Q: The target is the calponin-homology domain of Arabidopsis thaliana Fimbrin-3: DMTDSEIISWANRKVRIMGRKSQIESFKDKSLSSGLFFLDLLWAVEPRVVNWNLVTKGESDDEKRLNATYIVSVARKLGCSVFLLPEDIVEVNQKMILILTASIMYWSL

The starting antibody Fv, with heavy (HC) and light (LC) chains each numbered sequentially, is: VH: QVQLVESGGGLVQPGGSLRLSCAASGFTISSVHMSWVRQAPGKGLEWVSAISDHRGLTYYADSVKGRFTISRDNSKNTLYLQMNSLRAEDTAVYYCARPDEETDYANAFGVWGQGTLVTVSS VL: QSALTQPASVSGSPGQSITISCTGTSSDVSDYATVSWYQQHPGKAPKLMIYGDDDRPSGVSNRFSGSKSGNTASLTISGLQAGDEADYYCSSLAMQTNQQVFGTGTKVEIK

The predicted pose of the binder on its target:
Amino acid sequence: DMTDSEIISWANRKVRIMGRKSQIESFKDKSLSSGLFFLDLLWAVEPRVVNWNLVTKGESDDEKRLNATYIVSVARKLGCSVFLLPEDIVEVNQKMILILTASIMYWSL
Amino acid sequence: QVQLVESGGGLVQPGGSLRLSCAASGFTISSVHMSWVRQAPGKGLEWVSAISDHRGLTYYADSVKGRFTISRDNSKNTLYLQMNSLRAEDTAVYYCARPDEETDYANAFGVWGQGTLVTVSS
Amino acid sequence: QSALTQPASVSGSPGQSITISCTGTSSDVSDYATVSWYQQHPGKAPKLMIYGDDDRPSGVSNRFSGSKSGNTASLTISGLQAGDEADYYCSSLAMQTNQQVFGTGTKVEIK
């Protein structure tokens, strides 16, 4: 029953309340390709699952793929999504971005 | 009116225990991140512990891990800090604090109580 | 967890501007981690002056401004007044540990 806007607002607030400035405007937000927003979000809901030494700046294609691969690994540990692929993040696949965001939200409730 | 009131401070011997309370009014305590911050006489602010909103995740400064436990009782709208194995360096005014309703940052403590003094001395 | 580094004191004359620095590691103070600033008068609870690096809560004078560059955040007080004499603390959230950390504190003196 939640709208996309409500899910985005939840995610942005969760990241912000943990002292981070990253945010998204939509599930098409090109900044998502770096993986940094999702790593902030995963860290915000469960800080123990993100090792920041493994996180890249997300600027080059190789860095983006590394972050995306790490996000998939963390999401699987939490049981948030079993159908997520790194390219879904790097290419900002709107449907998969929505599913991942909502999965993290419901896991954290 | 949002308000925080600490209580339970006092004089205790080293190795002793004490439980601090922070009564909250004007909001539901489980809806926000809550923190304990202390200040030794003549010294600076030191963050002690926090409990997150709905999930109730707890966090501790290294100096108190294993000795202090943060908790809340939602039915009484009250935050607690159980302090065990107290040491002289735990002597301080203890504040409970929360984010301002309008800022949304858990690390931006806009609402503070008045503080309660804990003295650990023989 | 180490405190953020602040100068022990800063002084200025009435009407002047001063700046207080707050330096941490890249995990404590960075482009993406926010810093807050507090003012504390003797015997009082701290008062939030700046959040999110550069935002002011309602009721805080625009004489107070915040900024951040690299691993250093700064609080600037312009138009110094006698009421600005107080201790000032920065704080941030340490990313890897989820521990809040306060700065060492700075006493502001009006001369």
């Amino acid at each position: 029953d939640m709208t996309d806007s409500e899910i985005i607002s939840w995610a942005n607030r969760k990241v912000r309340i943990m002292g981070r400035k990253s945010q998204i405007e939509s599930f098409k937000d090109k900044s998502l390709s770096s993986g940094l927003f999702f790593l902030d979000l995963l860290w915000a809901v469960e800080p123990r699952v993100v090792n920041w030494n493994l996180v890249t700046k997300g600027e080059s294609d190789d860095e983006k793929r590394l972050n995306a691969t790490y996000i998939v690994s963390v999401a699987r540990k939490l049981g948030c999504s079993v159908f997520l692929l790194p390219e879904d993040i790097v290419e900002v696949n709107q449907k998969m971005i929505l599913i991942l965001t909502a999965s993290i939200m419901y896991w954290s409730l | 009116q949002v308000q925080l009131v600490e209580s339970g401070g006092g004089l205790v011997q080293p190795g002793g225990s004490l439980r601090l309370s922070c009564a909250a009014s004007g909001f539901t305590i489980s809806s926000v991140h809550m923190s304990w911050v202390r200040q030794a006489p003549g010294k600076g602010l030191e963050w002690v512990s926090a409990i997150s909103d709905h999930r109730g995740l707890t966090y501790y400064a290294d100096s108190v891990k294993g000795r202090f436990t943060i908790s809340r009782d939602n039915s009484k709208n009250t935050l607690y800090l159980q302090m065990n194995s107290l040491r002289a360096e735990d002597t301080a005014v203890y504040y409970c604090a929360r984010p301002d309703e309008e800022t949304d940052y858990a690390n931006a403590f806009g609402v503070w109580g008045q503080g309660t003094l804990v003295t650990v001395s023989s | 967890q180490s405190a953020l580094t602040q100068p022990a004191s800063v002084s200025g004359s009435p009407g002047q501007s001063i700046t207080i620095s707050c330096t941490g590691t890249s995990s404590d103070v960075s482009d993406y981690a926010t810093v807050s600033w507090y003012q504390q008068h003797p015997g009082k609870a701290p008062k939030l002056m700046i959040y999110g690096d550069d935002d002011r809560p309602s009721g805080v004078s625009n004489r107070f401004s915040g900024s951040k560059s690299g691993n250093t955040a700064s609080l600037t007080i312009s138009g110094l007044q006698a009421g600005d004499e107080a201790d000032y603390y920065c704080s941030s959230l340490a990313m890897q540990t989820n521990q809040q950390v306060f700065g060492t504190g700075t006493k502001v003196e009006i001369k």

A: All structures and binding outcomes here are computed predictions, not measurements.

Q: What do HC R55→Y in CDR-H2 and LC Q96→G in CDR-L3 do?

A: They are predicted to weaken binding greatly, so the starting design remains the parent sequence. HC R55 forms a salt bridge with target E46 and rests against W107 and S108, while LC Q96 hydrogen-bonds to target W52's backbone. Neither replacement offers the same chemistry, but the candidate cannot be placed reliably, leaving its contacts unknown.

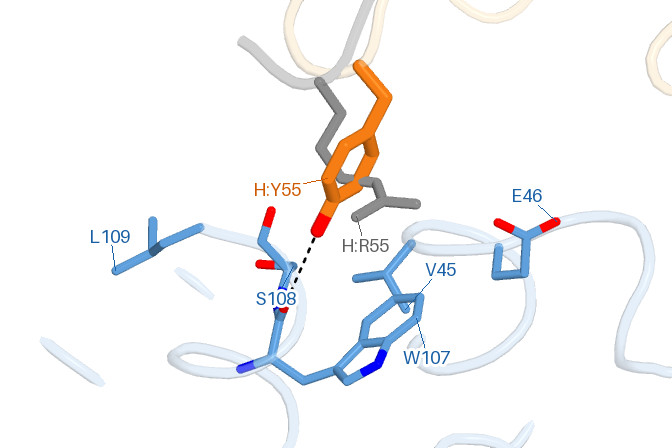
HC R55→Y near target E46, W107 and S108, with the old side chain gray, the new one orange and target residues blue. The close-ups each come from a single predicted structure, whose polar contacts are dashed; the text follows the consensus of the predictions, so the two can differ.

Q: What about HC N107→F in CDR-H3 with LC A33→T in CDR-L1?

A: Predicted affinity increases, and both enter the parent sequence. HC 107 trades a glancing contact with target G19 for one with M18, and LC 33 still only brushes target G19 and R20. HC D53 even loses its salt bridge to target K14, so the contacts do not explain the gain.

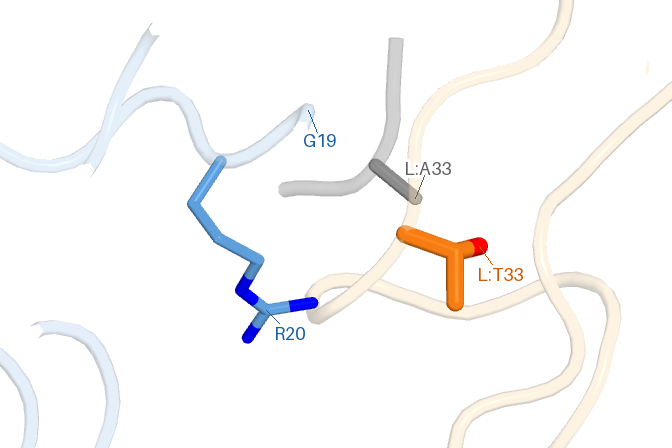
LC A33→T beside target G19 and R20.

Q: How does HC D104→Y in CDR-H3 fare with LC Q96→T and LC N98→Y in CDR-L3?

A: The candidate is expected to be a weaker binder and is dropped. HC Y104 lies against target R13 without aspartate's salt bridge, and LC T96 loses glutamine's hydrogen bond to target N53. LC Y98 gives up a hydrogen bond to target W43 for packing across M18, W43 and P47. The lost polar interactions may outweigh that packing.

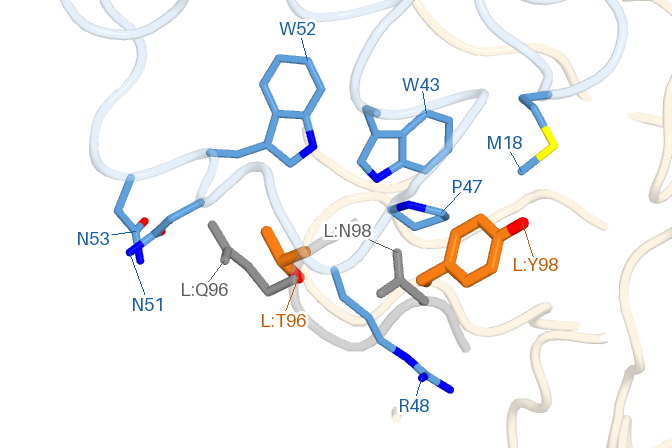
LC N98→Y and LC Q96→T near target W43, P47 and N53.

Q: And HC R55→Y with LC D54→Y in CDR-L2 and LC L93→N in CDR-L3?

A: This is predicted to be deleterious, and the parent sequence stays. HC Y55 reaches target S108 and L109 but loses the salt bridge to E46, and LC Y54 loses one to target K21. Polar LC N93 scarcely meets target W43, where leucine fits snugly. Both charge pairing and hydrophobic contact appear to suffer.

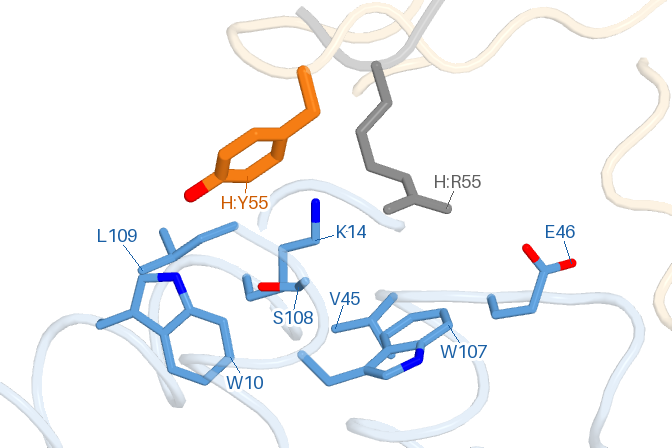
HC R55→Y near target E46, S108 and L109.

Q: What follows from HC T58→V in CDR-H2, LC D53→P in CDR-L2 and LC L93→F?

A: The set is predicted to be neutral and is not kept. HC 58 goes from no stable contact to grazing target R48, and LC F93 meets target W43 as leucine does. LC P53 forfeits a salt bridge to target K21, perhaps offset by a new one between HC D104 and target R16.

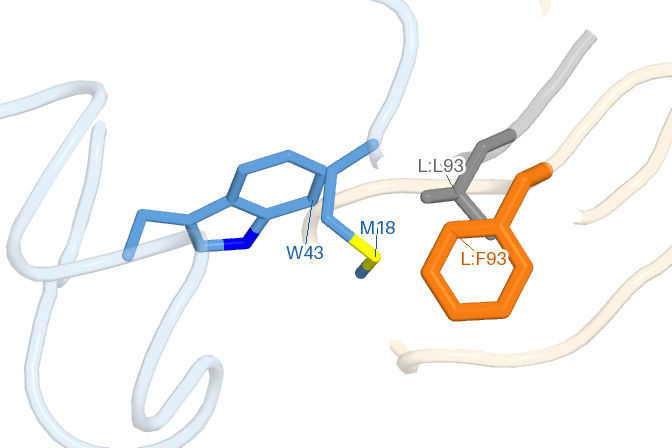
LC L93→F beside target M18 and W43.

Q: What happens with HC R55→L, HC T58→R and LC N98→R?

A: Predicted affinity decreases sharply, so all are discarded. Leucine cannot reproduce HC R55's salt bridge to target E46. The new arginines replace HC T58, which has no lasting contact, and LC N98, which meets target W43 and P47. No dependable binding arrangement emerges, so the cause is uncertain.

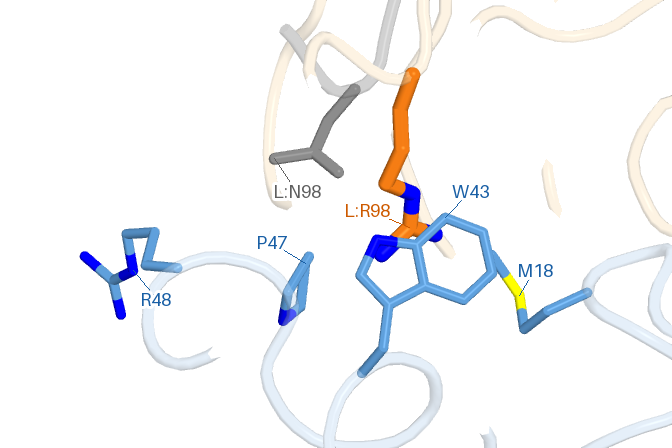
LC N98→R near target M18, W43 and P47.

Q: What of HC R55→V, LC Y51→W in the framework and LC M95→I in CDR-L3?

A: They are predicted to weaken binding, leaving the parent sequence unchanged. HC V55 loses target E46 and W107, and LC W51 loses tyrosine's faint contact with target R16. LC I95 keeps target W52 and exchanges R20 for W43. Every candidate lacking HC R55 has a poorer prediction, suggesting that arginine matters, though it never changes alone.

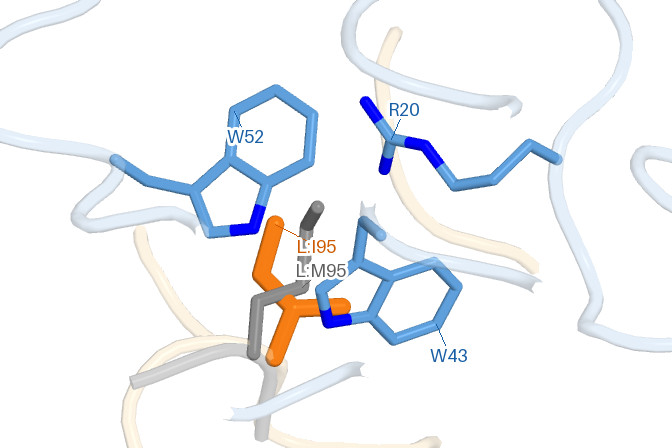
LC M95→I beside target R20, W43 and W52.

Q: How about HC H54→Y and HC L57→R, both in CDR-H2, with LC N98→M?

A: This candidate is expected to be a stronger binder and becomes the parent sequence. Where histidine has no stable contact, HC Y54 sits against target V45 and hydrogen-bonds to S108's backbone. Leucine only skims target E46, whereas HC R57 forms a salt bridge with it and hydrogen-bonds to V45's backbone. LC M98 swaps its hydrogen bond for packing on target M18, W43 and P47, a nonpolar patch that plausibly suits methionine. Any of the three could contribute.

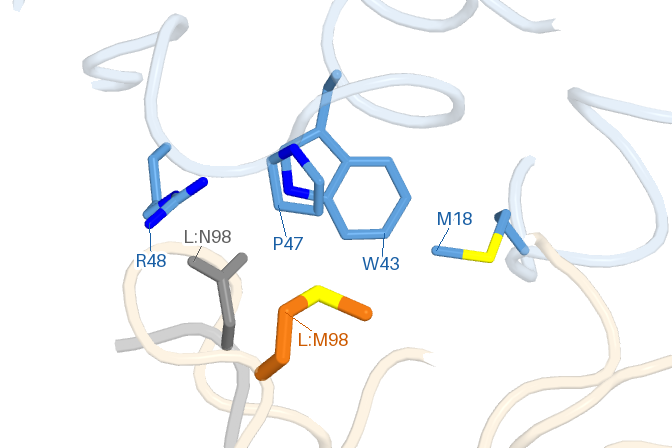
LC N98→M among target M18, W43 and P47.

Q: What do LC S30→D in CDR-L1 and LC M95→K bring?

A: Predicted affinity increases greatly, and both are carried forward. LC D30 forms a salt bridge with target R20, where serine makes no lasting contact. Like methionine, LC K95 lies along target W43 and W52 and keeps a backbone hydrogen bond to W43. Its positive charge is close to target R20, a repulsion the new aspartate may soften.

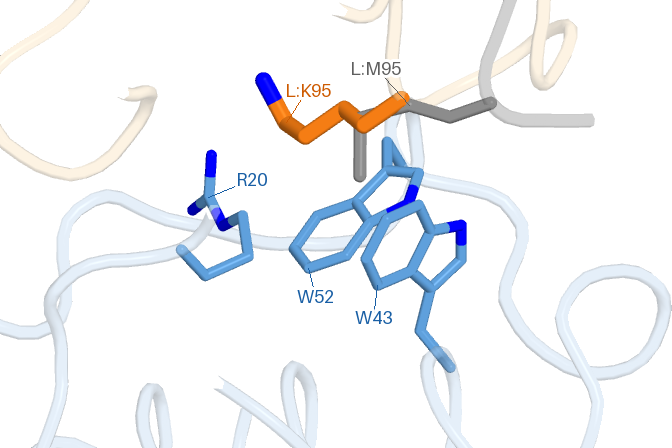
LC M95→K beside target R20, W43 and W52.

Q: What about HC D53→P in CDR-H2, with HC D100→S and HC Y105→E in CDR-H3?

A: The combination is predicted to be beneficial and joins the parent sequence. HC 53 and HC 100 have no stable target contact before or after. HC E105 turns tyrosine's hydrogen bond with target R16 into a salt bridge, though it leaves G19, and LC D55 also pairs with that arginine. Better charge matching is a plausible, unisolated cause.

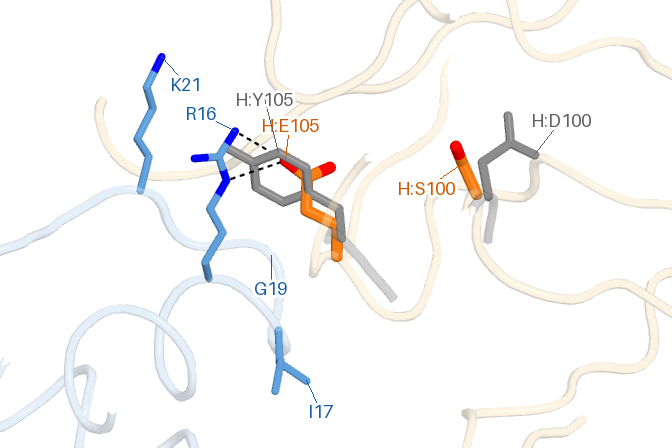
HC Y105→E and HC D100→S near target R16, I17 and G19.

Q: And HC E105→S with LC D30→Y and LC Y32→H in CDR-L1?

A: A weaker binder is expected, so none is retained. The salt bridges from HC E105 to target R16 and from LC D30 to target R20 disappear, and the antibody shifts. LC Y30 reaches target L36 and K57, while LC H32 exchanges contacts with target K21 and S22 for a backbone hydrogen bond to R20. These new contacts apparently do not compensate.

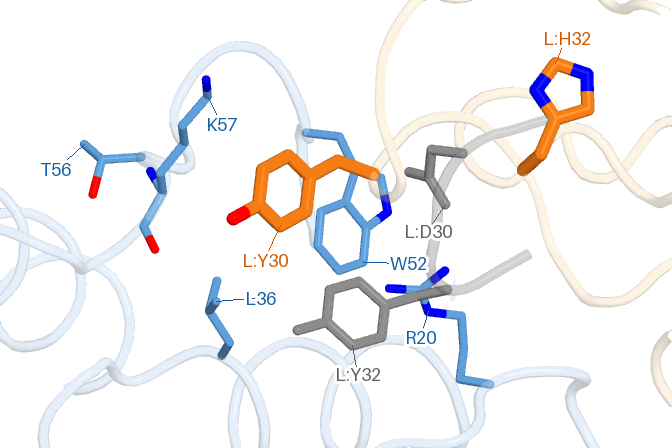
LC D30→Y and LC Y32→H near target R20, L36 and K57, with the old binder overlaid on the new pose.

Q: How do HC Y54→R and, in CDR-H3, HC A106→L fare?

A: They are predicted to be deleterious and are set aside. HC Y54 now rests against target I17, a contact arginine loses. HC L106 keeps alanine's packing and backbone hydrogen bond with I17, so its bulk adds no partner. Lost hydrophobic contact may be responsible, as LC L93 also leaves target M18.

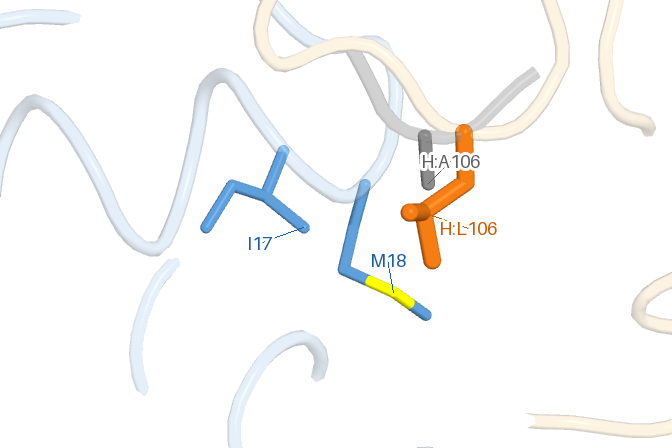
HC A106→L beside target I17 and M18.

Q: What happens with LC D30→S and its neighbour LC D31→V?

A: Predicted affinity decreases steeply, and the parent sequence stands. LC S30 loses the salt bridge to target R20, while LC 31 only brushes target K21 either way. Removing two acids beside this basic loop probably costs attraction, and may leave LC K95's charge unbalanced.

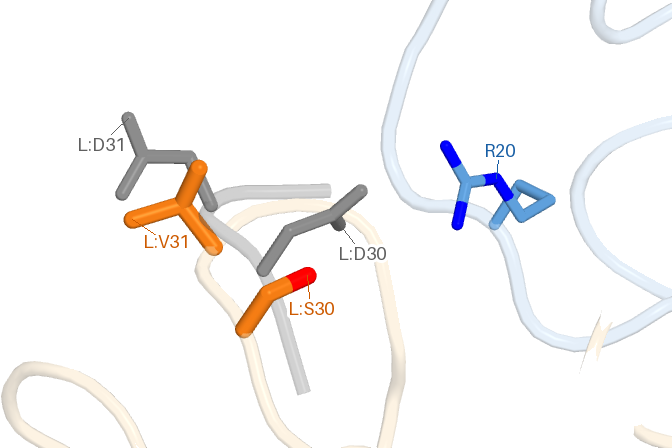
LC D30→S and LC D31→V near target R20.

Q: What about LC T34→L in CDR-L1, LC G52→D in CDR-L2 and LC K95→W?

A: They are predicted to weaken binding greatly and are not adopted. LC L34 keeps its backbone bond to target G19 but lacks threonine's hydroxyl for a second. LC 52 goes from grazing target R16 to forming a salt bridge, yet HC E105 and LC D55 lose theirs, suggesting competition. LC W95 retains target W43 and W52 and removes the like charge beside R20, without rescuing the candidate.

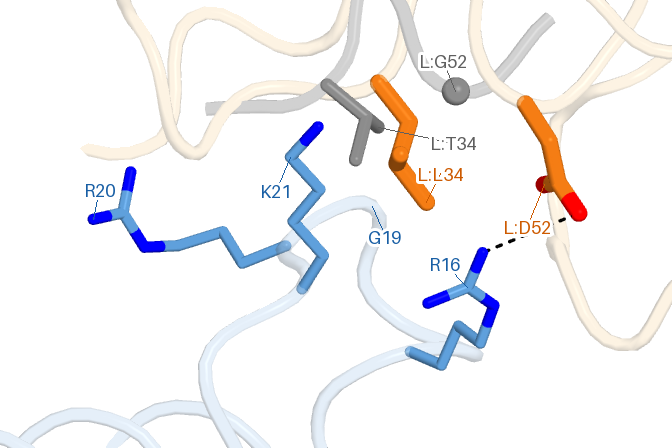
LC T34→L and LC G52→D near target R16, G19 and K21.

Q: Which design comes out best?

A: It carries HC D53→P, H54→Y, L57→R, D100→S, Y105→E and N107→F, with LC S30→D, A33→T, M95→K and N98→M. It has a confidently modelled interface and is expected to be a much stronger binder than the start: VH: QVQLVESGGGLVQPGGSLRLSCAASGFTISSVHMSWVRQAPGKGLEWVSAISPYRGRTYYADSVKGRFTISRDNSKNTLYLQMNSLRAEDTAVYYCARPSEETDEAFAFGVWGQGTLVTVSS VL: QSALTQPASVSGSPGQSITISCTGTSSDVDDYTTVSWYQQHPGKAPKLMIYGDDDRPSGVSNRFSGSKSGNTASLTISGLQAGDEADYYCSSLAKQTMQQVFGTGTKVEIK

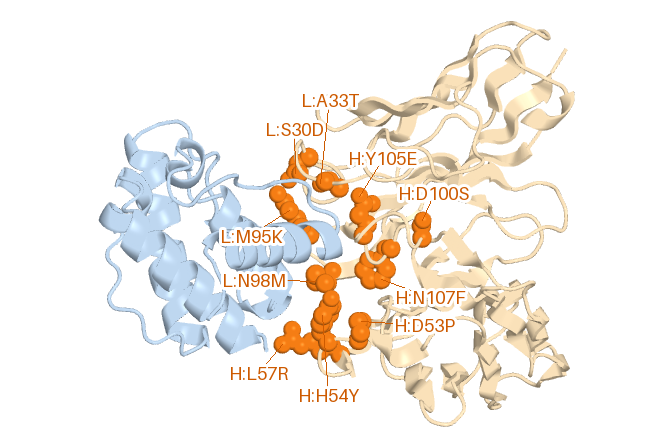
The final complex, with the target pale blue, the binder pale orange and side chains differing from the start as orange spheres.

Q: What does this target want from a binder?

A: Although no replacement is isolated, the predictions favor acids facing its basic stretch: HC D104 at target R13, HC E105 and LC D55 at R16, LC D30 at R20 and LC D53 at K21. Opposite target E46 they favor arginine at HC 57, with HC R55 bonding to W107's backbone.

They also favor nonpolar contact: HC Y54 and HC A106 on target I17, LC L93 and LC M98 on M18 and W43, and LC K95's long chain along W43 and W52. Hydrogen bonds from LC T34, LC Y32 and LC Q96 reach target G19, K21 and N53, respectively.

The predictions argue against replacing HC R55, stripping acids from CDR-L1 or CDR-H3, trading established salt bridges for aromatic bulk, or crowding another acid around target R16.